# Substitutions in a minibinder against Tricalbin-1-related

The target is Tricalbin-1-related from Anaeramoeba flamelloides, possibly a single domain of it.

Target sequence: MTTQIQLEVYFHKARNLIPSDLMGKSDPYCKVLLEGKKLGTCKKKKKTLNPVWNERKSFKLKGTFEELYHKHVSINVMDWDMISRDDFIGSWKGIQLCELPPNKEVQYIDKLTKVPQGSLNISLKLVTPKEVQTKWEEKKRKKRKDLEKKKRKALSRTKKSTN

Starting binder: SREEQLKQLRAVFNQLQKKFKSKIKEFKRLAREDPKNKKKYLALVRRTKRKMIRDRIIYKALT

The predicted pose of the binder on its target:
């Protein structure tokens, strides 16, 4: 049974990143995290606050469909430094993998968090074998049905007095 | 608007100052814990302090 799941990331660009100092620039790159653990990075761009990477990378995800389904993927934009620890430029808050439709690319253009400025433009594609895609979509459908059931129950329990 | 731009500049300046203070603390710690590279870390402390001072001057000029 093929359970190989990959996360394909298209690192498009970022805009208006914080500088290393007020008159300086940064050497920004993206670090992709799964549950806070590094999956990999794109290549840095030198001396820019508006990097255009146009770089596509795939990362093999270890684990079964069930182990990966609710895991959280996020991206930290970092300022590369040859000598000292790389500086944090901003965070893309990310999503759970289950929010992605399998084998379809989804683009995100969002403001970076934990910082006063900056935005990130990337795309994610959860690449799965067909067997895994079917299970993934089925689990999503079941969860949506359960959620709609709970909404109906909550509405029917709501006590309303119009005055 | 000009007020929003000044708020943004202040936020960036404050975050950079906070970052520089944190880096200074870290470099001083590394100088103690890794004496083989002490001279390098103390040079980084001095460089970071100069960046902090320069940014204060630039911020004052921009506001």
């Amino acid at each position: 049974m093929t359970t190989q799941i990959q996360l394909e990331v298209y690192f498009h660009k970022a805009r208006n990143l914080i500088p290393s100092d007020l008159m300086g620039k940064s050497d920004p790159y993206c670090k992709v995290l799964l549950e806070g653990k590094k999956l990999g990075t794109c290549k840095k761009k030198k001396k820019t606050l508006n990097p255009v990477w146009n770089e596509r990378k795939s990362f093999k995800l270890k684990g079964t469909f069930e182990e990966l389904y609710h895991k959280h993927v996020s991206i930290n934009v970092m300022d590369w430094d040859m000598i000292s620890r790389d500086d944090f430029i901003g965070s893309w808050k990310g999503i759970q993998l289950c929010e992605l439709p399998p084998n379809k690319e989804v683009q995100y253009i969002d403001k970076l968090t934990k910082v006063p400025q900056g935005s990130l433009n990337i795309s994610l594609k959860l690449v799965t074998p067909k067997e895994v895609q079917t299970k993934w979509e089925e689990k999503k459908r079941k969860k949506r049905k359960d959620l709609e059931k709970k909404k109906r129950k909550a509405l029917s329990r709501t006590k309303k007095s119009t005055n | 608007s000009r007020e929003e731009q000044l708020k943004q500049l202040r936020a960036v300046f404050n975050q950079l100052q906070k970052k520089f203070k944190s880096k200074i603390k870290e470099f001083k710690r590394l100088a103690r814990e890794d004496p083989k590279n002490k001279k390098k870390y103390l040079a980084l402390v001095r460089r970071t302090k100069r960046k902090m001072i320069r940014d204060r001057i630039i911020y004052k000029a921009l506001t």

All structures and effects on binding are computed rather than measured, reflecting how a structure prediction model judges the interface.

## K19Y

Binder Lys19 lies against target Asp87, forms a salt bridge with it and hydrogen-bonds to the backbone of target Ser20. Tyrosine here is predicted to weaken binding greatly, so the starting design remains the running best. The mutant cannot be placed reliably on the target, perhaps because a bulky, neutral ring fits poorly where a flexible cation sat.

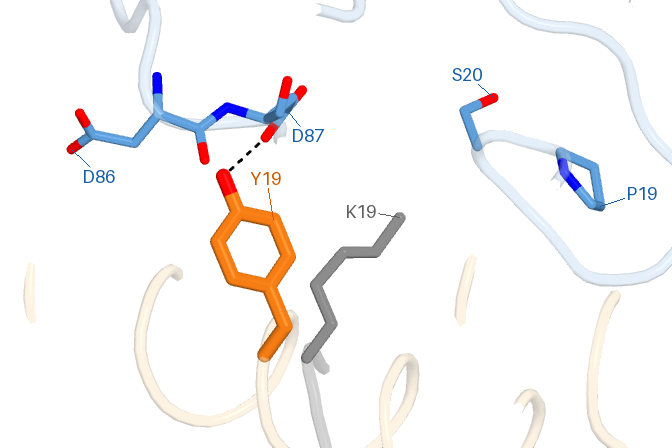
K19Y near target Ser20 and Asp87, with the old side chain gray, the new one orange and target residues blue. These views use one predicted model apiece and draw its polar contacts as dashes; the text goes by what most predictions agree on, which may be fewer bonds.

## Q8K/D55R

Binder Gln8 hydrogen-bonds to the backbone of target Pro116. Asp55, on the binder's second helix, touches target Asp21 and Leu22 and hydrogen-bonds to the Leu22 backbone. The modelled interaction gets far weaker, with no dependable pose. Arginine removes a pairing of like charges with Asp21, but it probably cannot reproduce aspartate's backbone bond. Q8K may also contribute.

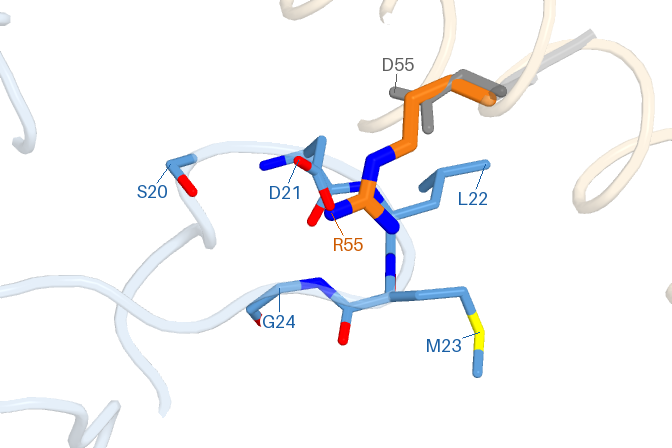
D55R beside target Asp21, Leu22 and Met23.

## K19H

Histidine replaces the binder lysine that links target Ser20 and Asp87. This substitution is expected to reduce affinity. His19 still touches Asp87 and bonds to the backbone of target Phe88, while binder Lys23 and Glu26 gain contacts nearby. In this background, those gains apparently do not repay the lost salt bridge and Ser20 bond.

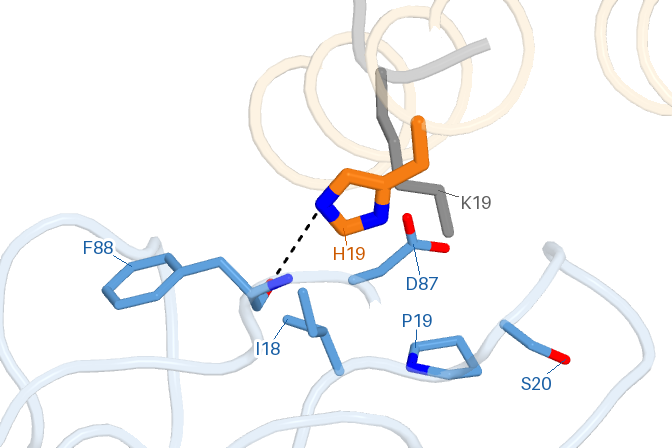
K19H among target Ser20, Asp87 and Phe88.

## L9W/Q15I/K40Y

Binder Gln15 rests on target Pro116, while Leu9 and Lys40 only graze target Leu22 and Ile83, respectively. Together the substitutions are predicted to destabilize the complex. Ile15 stays on Pro116 and Tyr40 meets Ile83, but Trp9 finds no lasting partner and binder Val12 loses target Gln117. No single substitution can be blamed from this mutant.

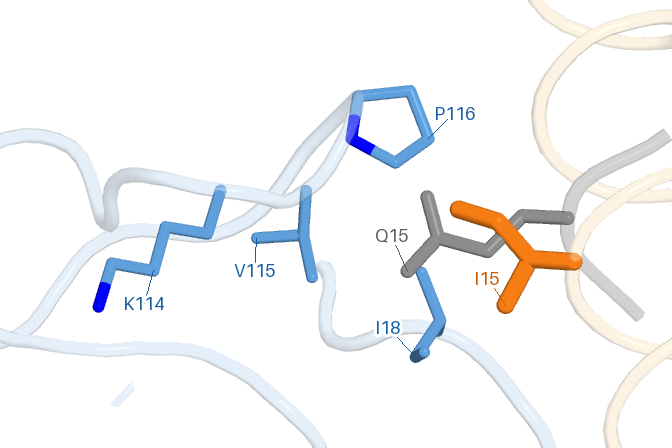
Q15I near target Val115 and Pro116.

## F13I/E26R/D55L

In the binder, Phe13 brushes target Leu22, Glu26 forms a salt bridge with target Arg85, and Asp55 holds the Leu22 backbone. Expected affinity falls sharply, and the binder's placement becomes uncertain. Two causes are plausible: Arg26 would face another positive charge, and the Leu55 side chain cannot make a hydrogen bond.

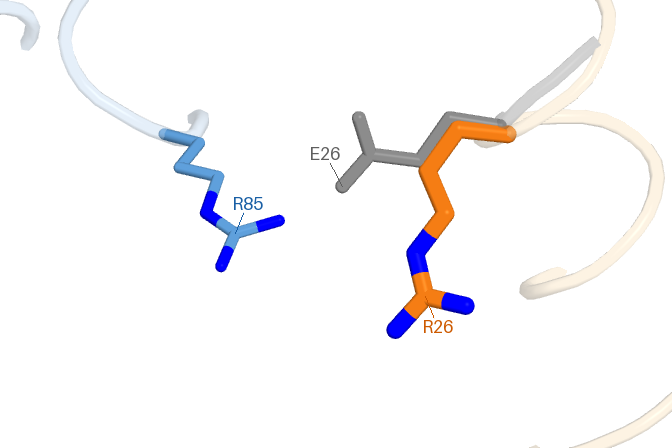
E26R beside target Arg85.

## E26Y

Binder Glu26, the salt-bridge partner of target Arg85, becomes tyrosine. Predicted binding is essentially unchanged, and the starting design stays the running best. The ring lies against Arg85, which suggests that packing on an arginine can compensate for losing this ion pair.

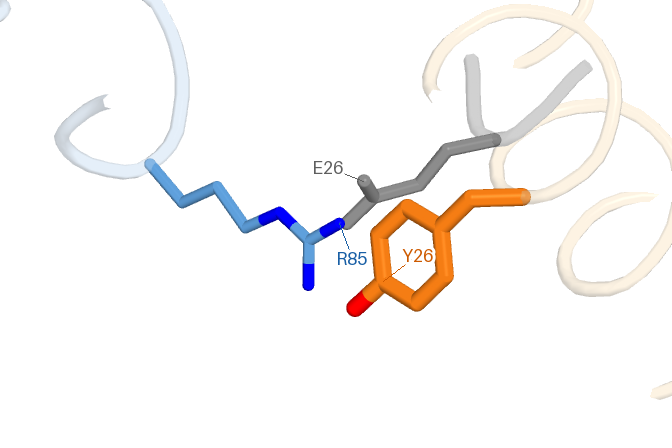
E26Y beside target Arg85.

## Q8Y/L9Y/A11W

Three aromatics enter the binder's first helix, where Gln8 and Ala11 contact target Pro116 and Leu9 skims target Leu22. The combination is predicted to destabilize the complex severely, and no reliable pose emerges. Crowding is a reasonable guess, since tryptophan needs much more room than alanine.

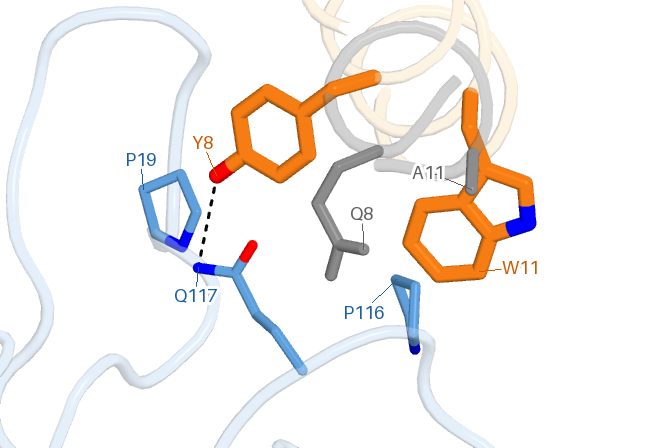
Q8Y and A11W near target Pro19, Pro116 and Gln117.

## L9P/F20D

Binder Leu9 lightly touches target Leu22, and binder Phe20 rests against target Asp21. With both replaced, the modelled interaction is much weaker and its geometry unresolved. Proline may disrupt the first helix, while the new aspartate may repel Asp21.

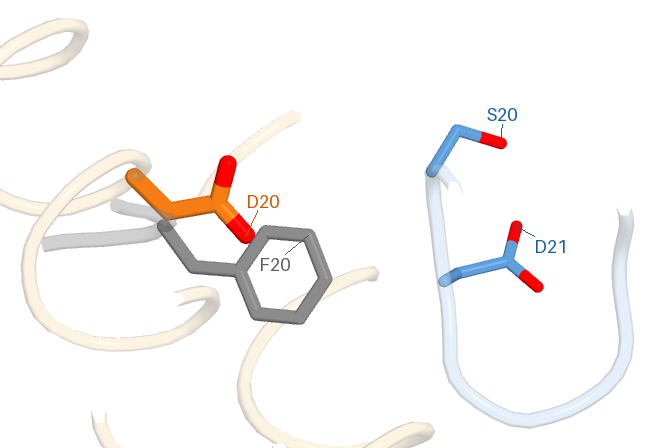
F20D beside target Ser20 and Asp21.

## L16Y/D55N

Binder Leu16 nestles against target Pro19, Asp21 and Leu22, the loop whose backbone binder Asp55 also holds. This pair is expected to reduce affinity greatly, leaving no trustworthy pose. Tyrosine may be too large for the leucine's place, and neutral asparagine may hold the backbone less well than aspartate.

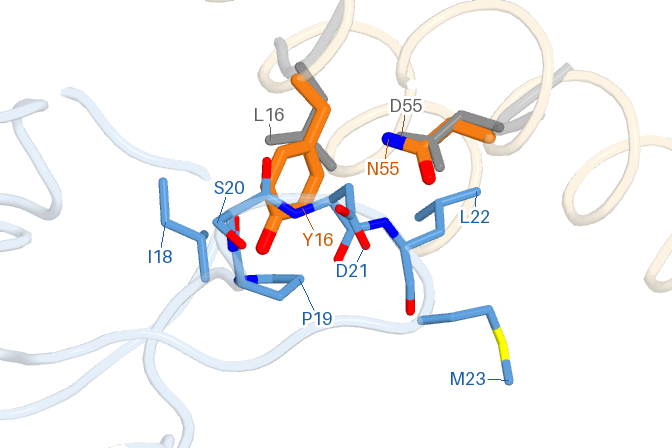
L16Y and D55N around target Pro19, Asp21 and Leu22.

## Q15I

Binder Gln15, which lies on target Pro116, now changes alone. The substitution is predicted to strengthen binding, and this mutant becomes the running best. Ile15 keeps the Pro116 contact, although binder Gln8 loses its backbone bond there and binder Val12 loses target Gln117. A nonpolar side chain probably suits the proline ring better. The setback of L9W/Q15I/K40Y therefore seems to involve one or both of the other substitutions.

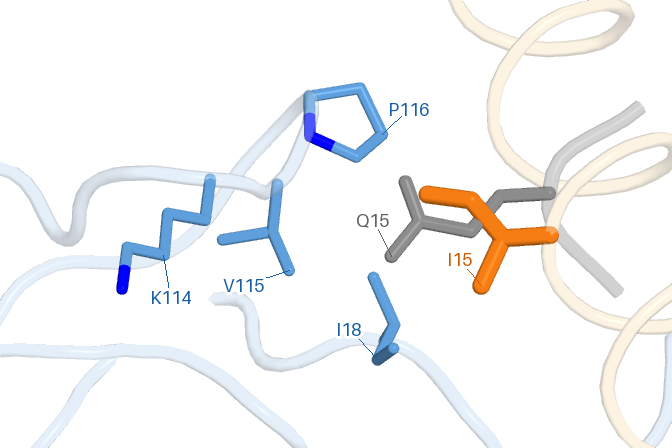
Q15I near target Ile18, Val115 and Pro116.

## A11V/K23T/D55A

Binder Ala11 touches target Pro116, Lys23 bonds to target Ser84 and pairs with target Asp87, and Asp55 grips the target's Leu22 backbone. Relative to the Q15I design, predicted binding weakens drastically. No pose is dependable, but the shorter side chains at 23 and 55 would plausibly give up polar links to two target loops at once.

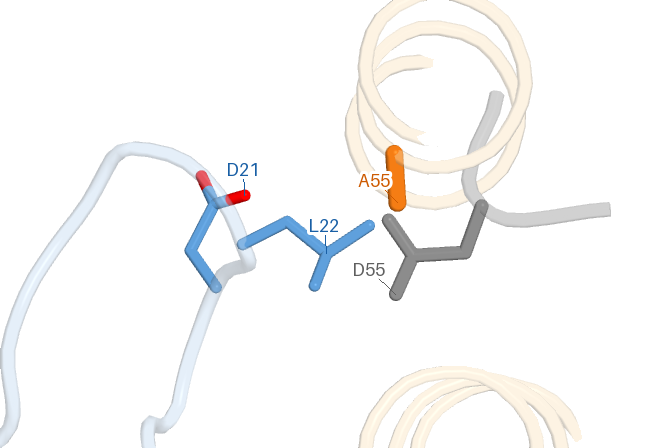
D55A beside target Asp21 and Leu22.

## F13V/K19H

Binder Phe13 scarcely reaches target Leu22, while binder Lys19 links target Ser20 and Asp87. The double substitution is predicted to stabilize the complex and joins Q15I in the running best.

Val13 now sits against Leu22, and His19 touches Asp87 and bonds to the target's Phe88 backbone. Binder Ile15 gains target Val115, and binder Glu26 trades its salt bridge with target Arg85 for a backbone bond and contact with target Ser84. Since K19H alone was unfavorable in the starting design, either Val13 supplies the gain or histidine's value depends on the surrounding sequence.

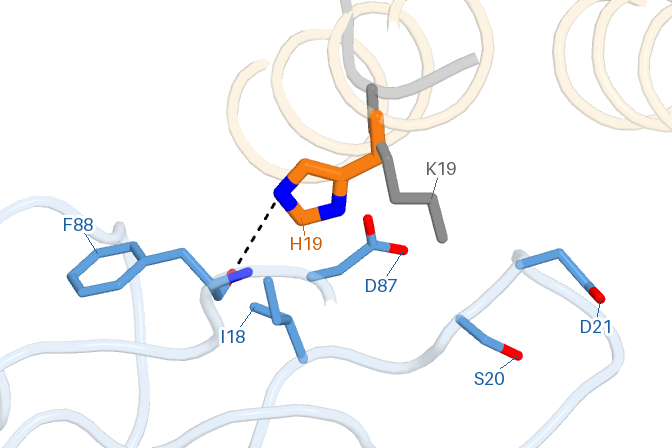
K19H among target Ser20, Asp87 and Phe88.

## D55A

Only binder Asp55 changes, removing both the acid near target Asp21 and its hydrogen bond to the target's Leu22 backbone. The modelled interaction becomes far weaker, with no settled placement. This isolates the aspartate's importance: its backbone bond and packing appear to outweigh any repulsion. Its loss could also explain the earlier mutants with arginine, leucine, asparagine or alanine here.

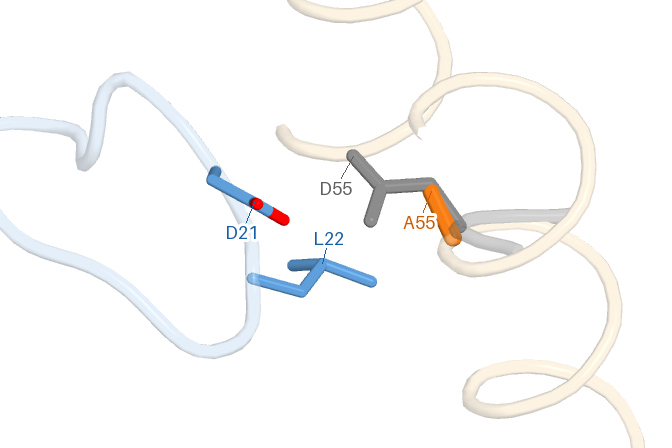
D55A next to target Asp21 and Leu22.

## Q8H/K25A/E26D

In the running best, Gln8 hydrogen-bonds to target Gln117, Lys25 has no persistent target partner, and Glu26 touches target Ser84 and Arg85. These substitutions are expected to enhance affinity, and all three are carried forward.

His8 keeps the Gln117 bond and adds packing against target Pro116 and Gln117. Asp26 retains glutamate's bond to the Arg85 backbone and adds a salt bridge to that residue, while Ala25 makes no steady contact. Either set of new contacts could account for the gain.

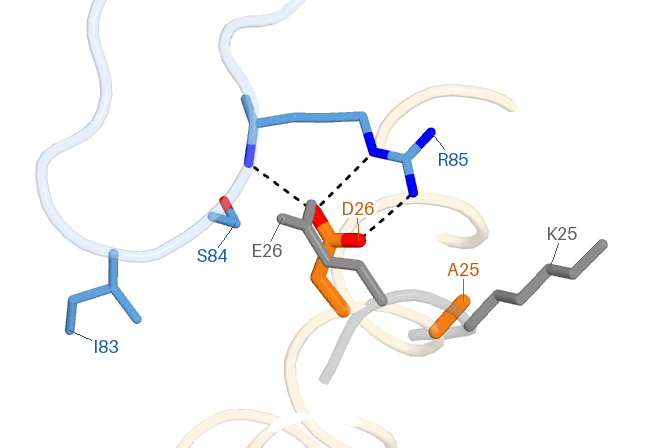
E26D and K25A with target Ile83, Ser84 and Arg85.

## H8Q/H19R/R54K

Binder His8 lies on target Pro116 and Gln117, His19 contacts target Asp87 and Phe88, and Arg54 pairs with target Asp21 while touching target Met23. The mutant is predicted to weaken binding and is set aside. Arg19 preserves histidine's contacts, but Gln8 keeps only its hydrogen bond, and Lys54 loses the salt bridge and hardly reaches Met23. These losses, with others at binder positions 15, 26 and 27, probably add up.

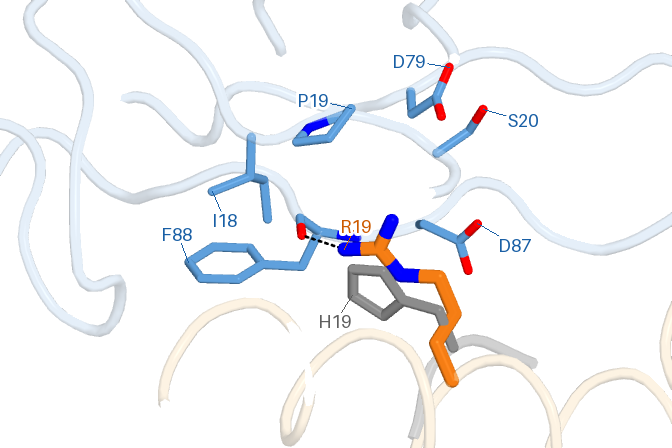
H19R near target Asp79, Asp87 and Phe88.

## V12A/S22V/K23Q

Binder Val12 touches target Pro116, and Ser22 hydrogen-bonds to target Arg85. Binder Lys23 forms salt bridges with target Asp81 and Asp87 and bonds to target Ser84. A large destabilization of the complex is predicted, without a credible pose. Removing the charge between two acids is a likely cost, though reduced packing and the missing serine hydroxyl may matter too.

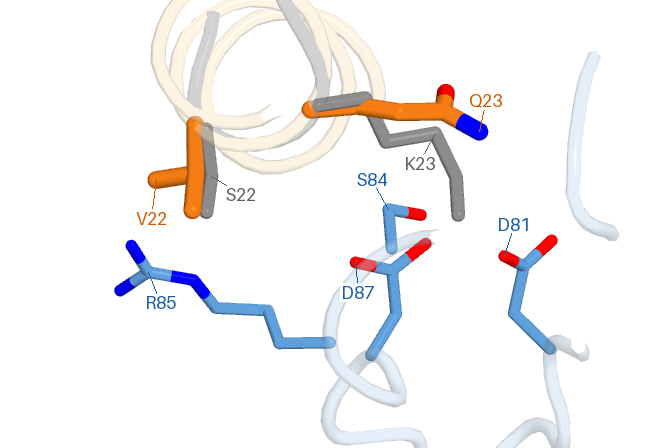
K23Q and S22V near target Asp81, Ser84, Arg85 and Asp87.

## Q8H/F13V/Q15I/K19H/K25A/E26D

The overall best design carries these six substitutions. It has a confidently modelled interface and is predicted to bind far more strongly than the start.

Final binder: SREEQLKHLRAVVNILQKHFKSKIADFKRLAREDPKNKKKYLALVRRTKRKMIRDRIIYKALT

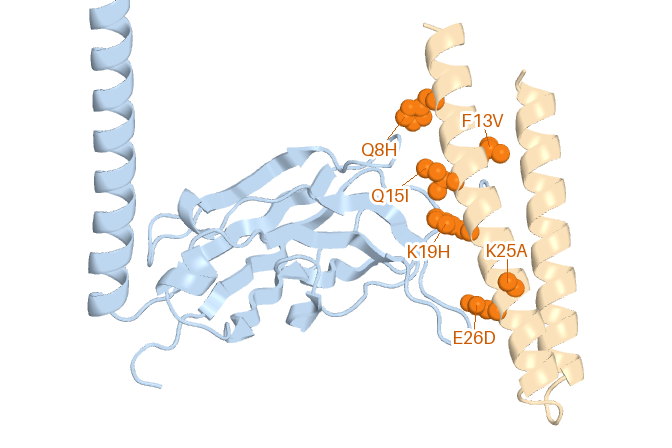
The final complex, with the target pale blue, the binder pale orange and side chains that differ from the start as orange spheres.

## What the predictions favor

Along the target loop from Pro19 to Met23, the predictions favor keeping binder Asp55 for its backbone hydrogen bond, despite the neighboring acid. Binder Lys51 and Arg54 pair with target Asp21, while nonpolar binder residues Leu9, Val13, Leu16, Phe20 and Ile58 cover the loop.

Target Asp81 to Phe88 appears to suit polar binder side chains: a cation at 23, a hydroxyl at 22 and a short acid at 26, although tyrosine can stand in for glutamate there. Histidine at 19 is favored only in combination. Around target Pro116, the preferred binder has isoleucine at 15, histidine at 8 and compact nonpolar residues at 11 and 12.

The clearest things to avoid in the binder are losing Asp55 and placing tyrosine at 19. On the less direct evidence of combined substitutions, the predictions also disfavor large aromatics at 8, 9, 11 or 16, proline in the first helix, a neutral residue at 23, and new like charges facing target Asp21 or Arg85.